# Reading an interface one mutant at a time: a minibinder for an SMc04008-like protein

Our target is an SMc04008-like domain-containing protein, with this sequence: MPDTTAAPTSAPTSGMPDLTPDQRTAFEAAAFRRLLAHLDTRSDVQNIDLMTLAGFCRNCLSNWYRDAAEASGQPLTKERSREIVYGMPYDEWREKHQREANADQQAAFEIARPKE

Our starting design is an 82-residue helical minibinder: SDERRRKKALKKMLKERKEYLEEWEEDLEEKKERARRLLADDDPDREAIRALEFMINYVEIMIDEYELQIKRIERELEELEG

Structure prediction before any mutation:
Amino acid sequence: MPDTTAAPTSAPTSGMPDLTPDQRTAFEAAAFRRLLAHLDTRSDVQNIDLMTLAGFCRNCLSNWYRDAAEASGQPLTKERSREIVYGMPYDEWREKHQREANADQQAAFEIARPKE
Amino acid sequence: SDERRRKKALKKMLKERKEYLEEWEEDLEEKKERARRLLADDDPDREAIRALEFMINYVEIMIDEYELQIKRIERELEELEG
Repeated sequence: MPDTTAAPTSAPTSGMPDLTPDQRTAFEAAAFRRLLAHLDTRSDVQNIDLMTLAGFCRNCLSNWYRDAAEASGQPLTKERSREIVYGMPYDEWREKHQREANADQQAAFEIARPKE
Repeated sequence: SDERRRKKALKKMLKERKEYLEEWEEDLEEKKERARRLLADDDPDREAIRALEFMINYVEIMIDEYELQIKRIERELEELEG
């Protein structure tokens, strides 16, 4: 027991153990679940506000989730991917929480968006 | 009457919003097709793909906005028409 210092399994160690692929996947999944739970406490924040501030929104997360599922050979519908991210059917979320963007929100987004 | 003028204004707004929605939907399809072409490249341009994904999400938000406006106008028209 006292002499069992295990090396990381994924790479040579230079002093700090690297995460295993399984640990990295698990921690990323847990962080993602926490992100979704947090967004659910902030249903007052509109998708346009997130796009302005961070360059992505809840729909972006659902598209990325769907892309990952397709890449793994388990395709999801757009509707199912949105339900996973929003915690409810997307049309229900829009009815309950989505508000029309006002002029200030539109102007802020136009300043922040990428220029093509 | 005021009600008749309101109905006429709403019908004009509804027509305009539906036309804008159609334009946004065409833009979305064009951007998605462009994204498919970029991803099919043997050496995909990841910066271009990321920028295009941002614009696709923006267009999807605009579609959601126009869909919401259309639903609200349709509800008001139904109430006025009885």

The site on the target mixes helices and loops. It offers hydrophobic side chains in Ile48, Met51, Phe109 and Pro114, a polar stretch from Gln98 to Ala101, and charged residues such as Lys78, Arg82, Arg94, Glu100 and Glu116.

Every structure and every effect on binding we discuss comes from computation, with no experiment behind it. All mutations are in the binder, and each mutant is built from, and compared with, the best design so far. We begin with a design that the modelling cannot place on the target with confidence.

## 1. I61H

With I61H, in the binder's second helix, predicted binding is essentially unchanged. A branched hydrocarbon gives way to a polar ring, but neither version has a reliable position on the target, so we have no contacts to compare. We keep the starting design.

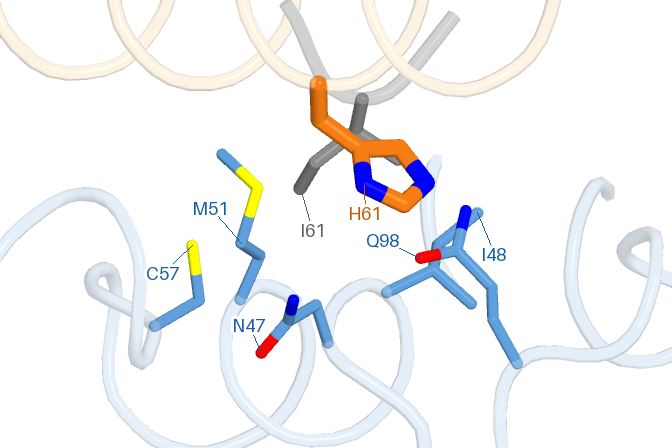
I61H near target Asn47, Ile48 and Met51, with the old side chain in gray, the new one in orange and target residues in blue. Each close-up shows one of several predicted models, with close polar atoms joined by dashes; the text goes by what most predictions agree on, which may be fewer bonds.

## 2. E60Y and D64N

Together, E60Y and D64N reduce predicted binding. They remove two negative charges, a helical turn apart, from the second helix. The placement remains uncertain, so contacts cannot explain the loss, and we cannot assign it to either mutation. Both are dropped.

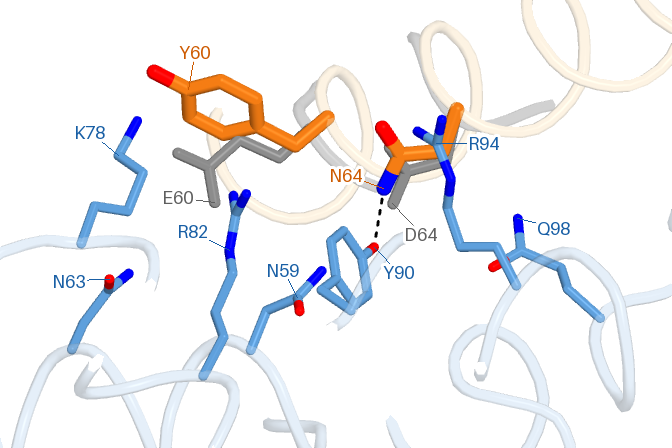
E60Y and D64N, with target residues including Lys78, Arg82, Tyr90 and Arg94.

## 3. Q69R

Predicted binding is improved by Q69R, further along the same helix. We now have a confidently placed complex, in which the binder's Arg69 lies against the target's Glu100 and forms a salt bridge with it. Glutamine has no charge to offer that carboxylate, so the new pairing may be what helps the binder settle. This mutant becomes the best design so far.

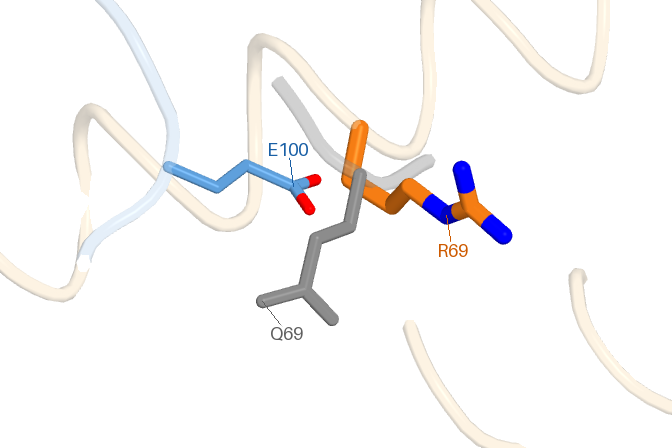
Q69R and the target's Glu100.

## 4. I61P

I61P leaves predicted binding reduced. The binder's Ile61 rests against the target's Asn47, whereas the proline version can no longer be placed reliably. Proline lacks a backbone amide hydrogen and tends to kink a helix, so the likely problem is a distortion of the helix that faces the target. Isoleucine stays.

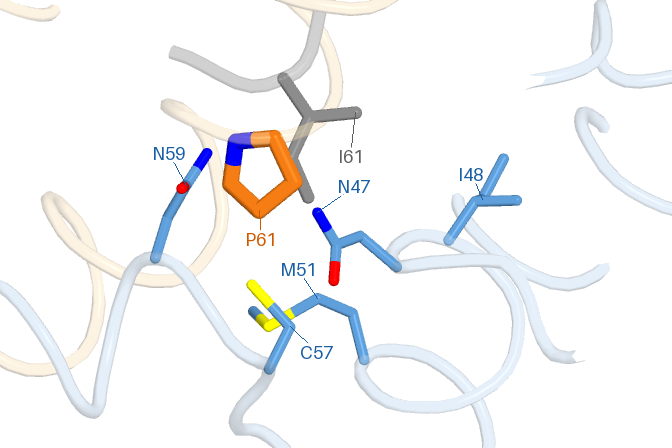
I61P among target residues including Asn47, Ile48 and Met51.

## 5. E65Y

For E65Y, predicted binding is reduced. The binder's Glu65 sits against the target's Glu100 and Ala101 and hydrogen-bonds to the backbone of Ala101. With tyrosine, the binding arrangement becomes uncertain. A bulky ring is plausibly a poor substitute for a slender side chain whose polar tip reaches the backbone of this loop. We keep glutamate.

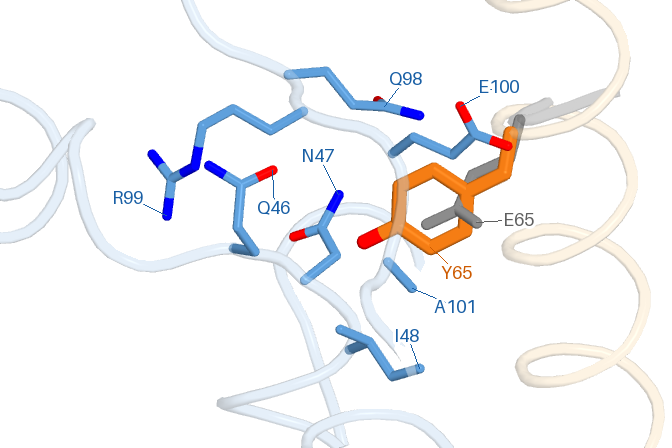
E65Y beside the target loop from Gln98 to Ala101.

## 6. R72M

The mutation R72M reduces predicted binding. The binder's Arg72 only grazes the target's Gln98, yet with methionine the model loses its well-defined complex. So light a contact hardly accounts for that. Perhaps the positive charge is useful near the target's acidic Glu100, but that is an inference. Arginine is retained.

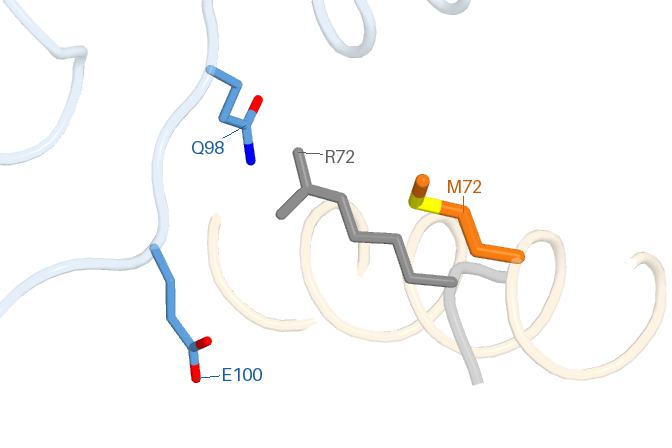
R72M with the target's Gln98 and Glu100.

## 7. Y58L

Predicted binding is reduced when we make Y58L. The binder's Tyr58 leans on the target's Phe109, one aromatic ring against another, and the leucine mutant finds no dependable placement. Leucine is hydrophobic too, so this spot seems to ask for more, probably the reach and broad face of a ring. We stay with tyrosine.

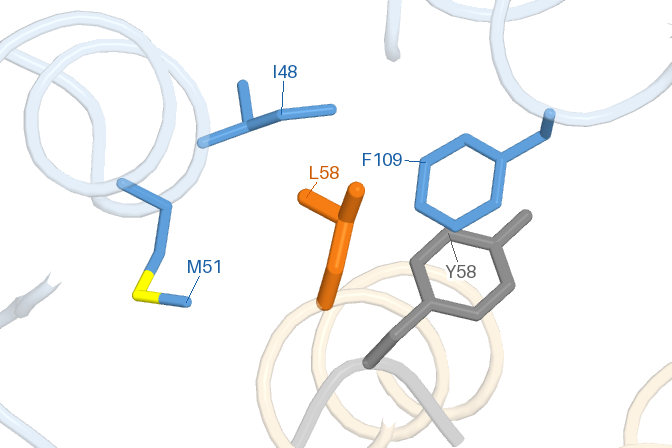
Y58L with the target's Ile48, Met51 and Phe109.

## 8. N57R

With N57R, predicted binding is sharply reduced. The binder's Asn57 nestles against the target's Met51 and Cys60, and after the mutation we cannot say with confidence where the binder sits. A long, charged arginine probably cannot fit a space that suits a compact, neutral amide. The best design so far still carries Q69R alone.

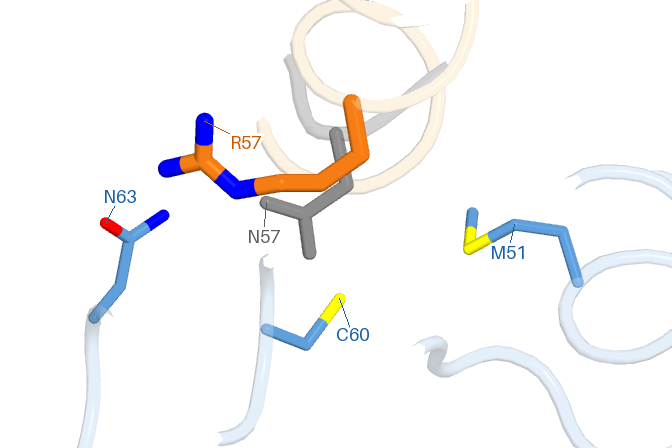
N57R with the target's Met51, Cys60 and Asn63.

## 9. D64E and E65Q

D64E and E65Q, made together, greatly improve predicted binding. Before, the binder's Asp64 forms salt bridges with the target's Arg82 and Arg94 and hydrogen bonds with Asn59 and Tyr90. The longer Glu64 gives up those salt bridges and the Asn59 bond. It still lies against Tyr90 and Arg94, keeps the hydrogen bond to Tyr90, and gains one to Gln98.

Next door, the binder's Gln65 hydrogen-bonds to the target backbone at Arg99 as well as Ala101. An amide can both donate and accept hydrogen bonds, and it removes a negative charge beside the target's Glu100, so either feature could help.

The interface shifts elsewhere too. The binder's Met55, Tyr58 and Ile61 pick up the target's Glu116, Arg113 and Phe109, respectively, while its Ala51 leaves Pro114 and its Phe54 leaves Phe109 and Arg113. We cannot divide the credit between the mutations, and we carry both forward.

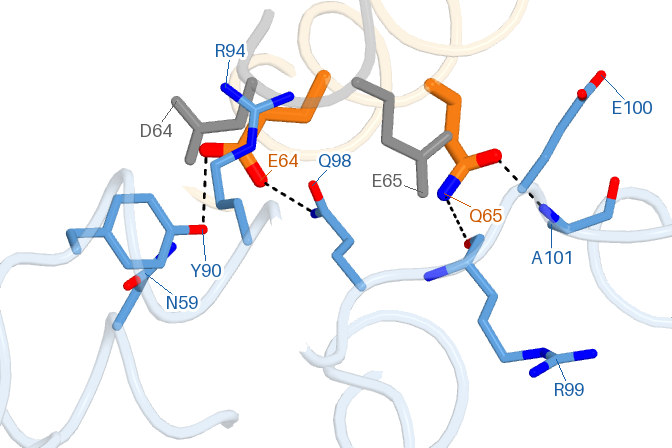
D64E and E65Q with the target's Tyr90, Arg94 and the loop from Gln98 to Ala101.

## 10. K31I

K31I, in the binder's first helix, strongly reduces predicted binding. Lys31 only brushes the target's Glu116, and isoleucine makes no lasting contact at all. The binder's Met55 also loses its contact with Glu116, although its Asn57 and Ile61 gain contacts with the target's Met51 and Asn47. A positive charge may help hold the acidic end of the target in place, but these contacts do not fully explain so large a loss. We keep lysine.

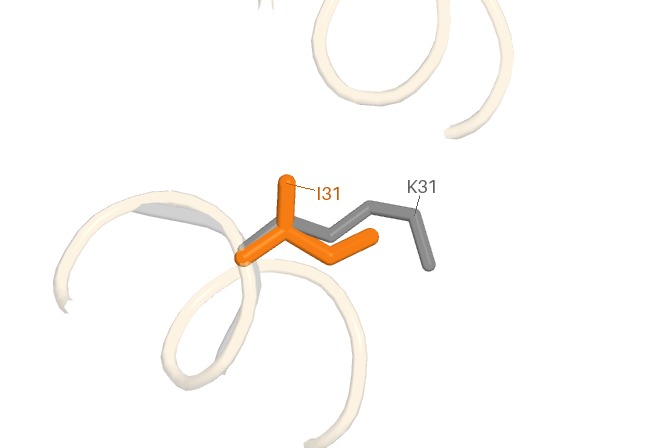
K31I, with the old binder overlaid on the new pose and no target residue near enough to be drawn.

## 11. I61T

After I61T, predicted binding is about the same. Threonine touches the same target residues as isoleucine does: Ile48, Met51 and Phe109. The binder's Asn57 also gains a contact with Met51, and its Tyr58 a hydrogen bond to the backbone of Phe109. Threonine is branched like isoleucine and apparently covers enough of this patch, but it brings no clear advantage, so Ile61 remains.

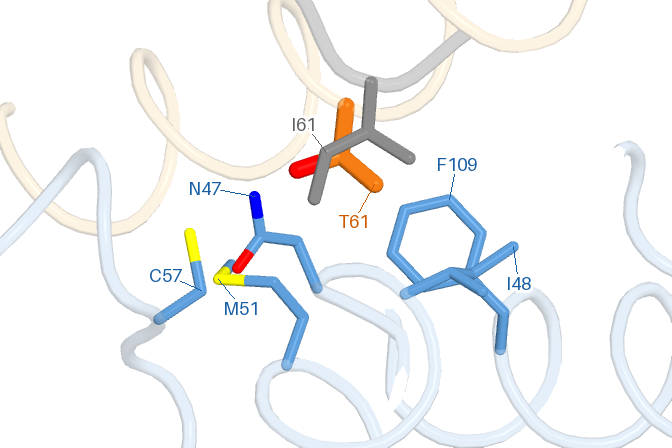
I61T with target residues including Ile48, Met51 and Phe109.

## 12. Y58W

Y58W gives us improved predicted binding. The binder's Tyr58 lies against the target's Phe109, Glu110 and Arg113. Tryptophan keeps all of these, extends to Met51 and Pro114, and hydrogen-bonds to the backbone of Phe109. The binder's Ile61 also regains its contact with the target's Asn47.

The larger ring system seems to fill this surface more completely, which agrees with the loss we see for the smaller leucine. Trp58 joins Glu64, Gln65 and Arg69 in the best design so far.

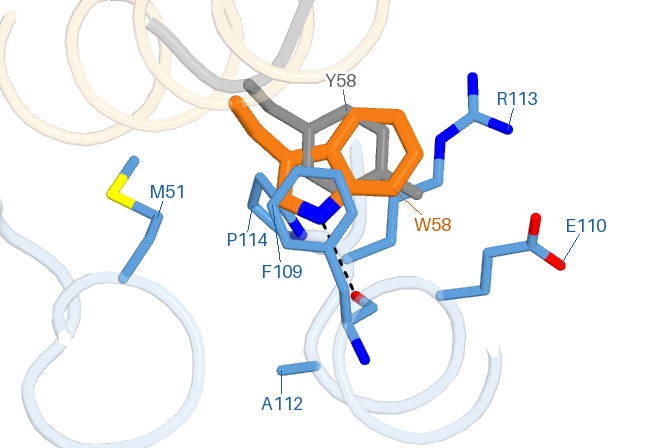
Y58W with target residues including Met51, Phe109, Arg113 and Pro114.

## 13. E25Q

Predicted binding is effectively unchanged by E25Q. Position 25 is in the binder's first helix, and neither glutamate nor glutamine makes persistent contact with the target. Removing a charge away from the interface seems to matter little here, and we leave Glu25 in place.

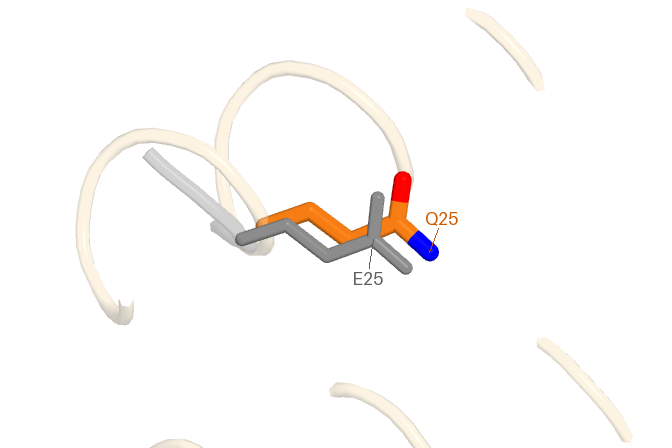
E25Q, with no target residue near enough to be drawn.

## 14. M62S

When we introduce M62S, predicted binding is reduced. The binder's Met62 lies across the target's Phe109 and Glu110, whereas serine only just reaches Phe109. The neighbouring Ile61 also loses the target's Asn47. The short, polar side chain probably leaves bare some of the surface that methionine covers, so methionine stays.

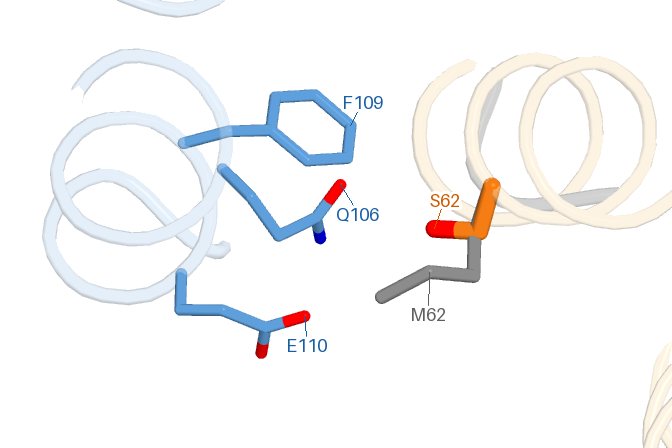
M62S with the target's Gln106, Phe109 and Glu110.

## 15. Q65L

For Q65L, predicted binding is greatly reduced. The binder's Gln65 touches the target's Ile48, Glu100 and Ala101 and hydrogen-bonds to the backbone of Arg99 and Ala101. Leucine retains only the contact with Ala101. Further off, the binder's Asn57 loses a hydrogen bond to the target's Asn63, while its Arg72 moves against Glu100.

Leucine is close to glutamine in size, but its side chain cannot form hydrogen bonds. Taken with the tyrosine result, this suggests that the loop needs a slim, polar partner for its backbone. We keep Gln65.

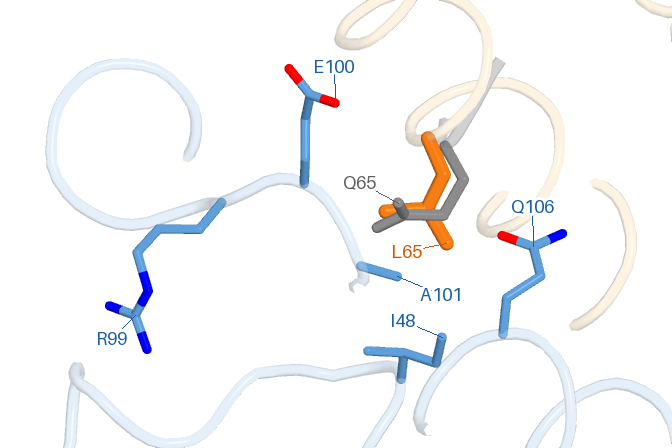
Q65L with target residues including Ile48, Arg99, Glu100 and Ala101.

## 16. R72K

R72K leaves predicted binding about where it is. By now the binder's Arg72 forms a salt bridge with the target's Glu100, and lysine forms one too. Set beside the loss with neutral methionine, this suggests that the positive charge matters more than which residue supplies it. With nothing gained, we keep arginine.

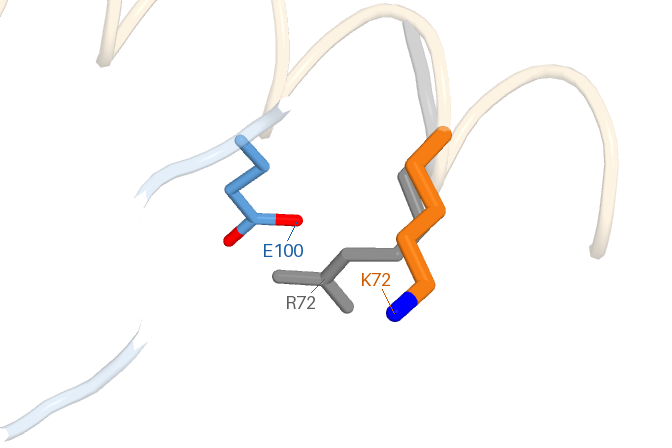
R72K and the target's Glu100.

## 17. W58K and L68Q

The pair W58K and L68Q reduces predicted binding by a wide margin. The binder's Lys58 still touches the target's Met51 and Phe109 and hydrogen-bonds to the backbone of Phe109 and Ala112, but it loses tryptophan's contacts with Glu110, Arg113 and Pro114. The binder's Leu68 rests on the target's Gln98 and Glu100; glutamine stays against Glu100 and hydrogen-bonds to both the side chain and backbone of Gln98.

Elsewhere, the binder's Glu60 loses its salt bridge to the target's Lys78, and its Glu64 trades the Gln98 hydrogen bond for a salt bridge to Arg82. The new polar contacts evidently do not make up for what is lost. Removing the large ring is a plausible cause, but neither mutation is tested alone. We take neither forward.

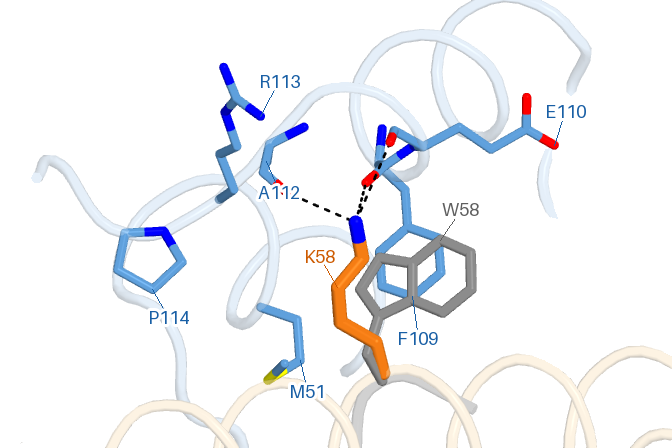
W58K with target residues including Met51, Phe109, Ala112 and Pro114.

## 18. E64F

With E64F, predicted binding is heavily reduced. Phenylalanine lies against the target's Arg94 and Gln98, but cannot make the hydrogen bonds that the binder's Glu64 forms with Tyr90 and Gln98. The binder's Glu67 also loses its salt bridge to Arg94, and its Gln65 loses contact with Ile48. A nonpolar ring seems ill suited to this polar, positively charged patch, and glutamate stays.

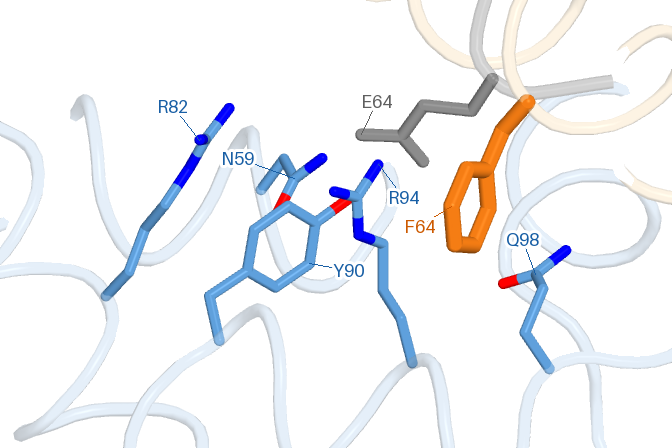
E64F with target residues including Arg82, Tyr90, Arg94 and Gln98.

## What this target wants from a binder

Our best design overall is the mutant from step 12, carrying Y58W, D64E, E65Q and Q69R: SDERRRKKALKKMLKERKEYLEEWEEDLEEKKERARRLLADDDPDREAIRALEFMINWVEIMIEQYELRIKRIERELEELEG

Its predicted binding is greatly improved over the starting design, and its modelled interface is a confident one.

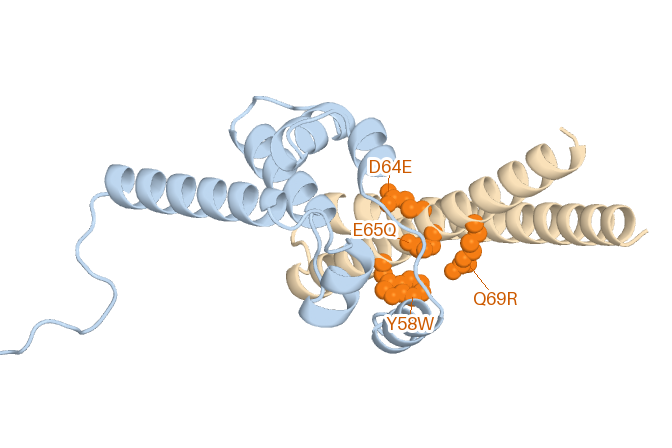
The whole final complex, with the target in pale blue, the binder in pale orange and side chains that differ from the start as orange spheres.

The binder's second helix carries most of the interface. Against the target's Met51, Phe109 and Pro114, the predictions favor broad hydrophobic cover: a large aromatic at binder position 58, with tryptophan the best of those tried, and a long side chain such as methionine at 62. Binder Phe54 and Met55 extend that cover, though neither is tested. Position 61 accepts isoleucine or threonine, and position 57 does better with compact asparagine than with arginine.

Toward the target's Tyr90, Arg94 and the loop from Gln98 to Ala101, the predictions favor hydrogen-bonding side chains, with glutamate at binder position 64 and glutamine at 65. Around the rim, they favor complementary charge: arginine at 69 and arginine or lysine at 72 for the target's Glu100, and lysine at 31, which forms a salt bridge with the target's Glu116 in the final model.

They argue against proline in the binding helix, smaller side chains at 58 or 62, a long, charged residue at 57, hydrophobic replacements at 64 or 65, and the loss of positive charge at 31 or 72.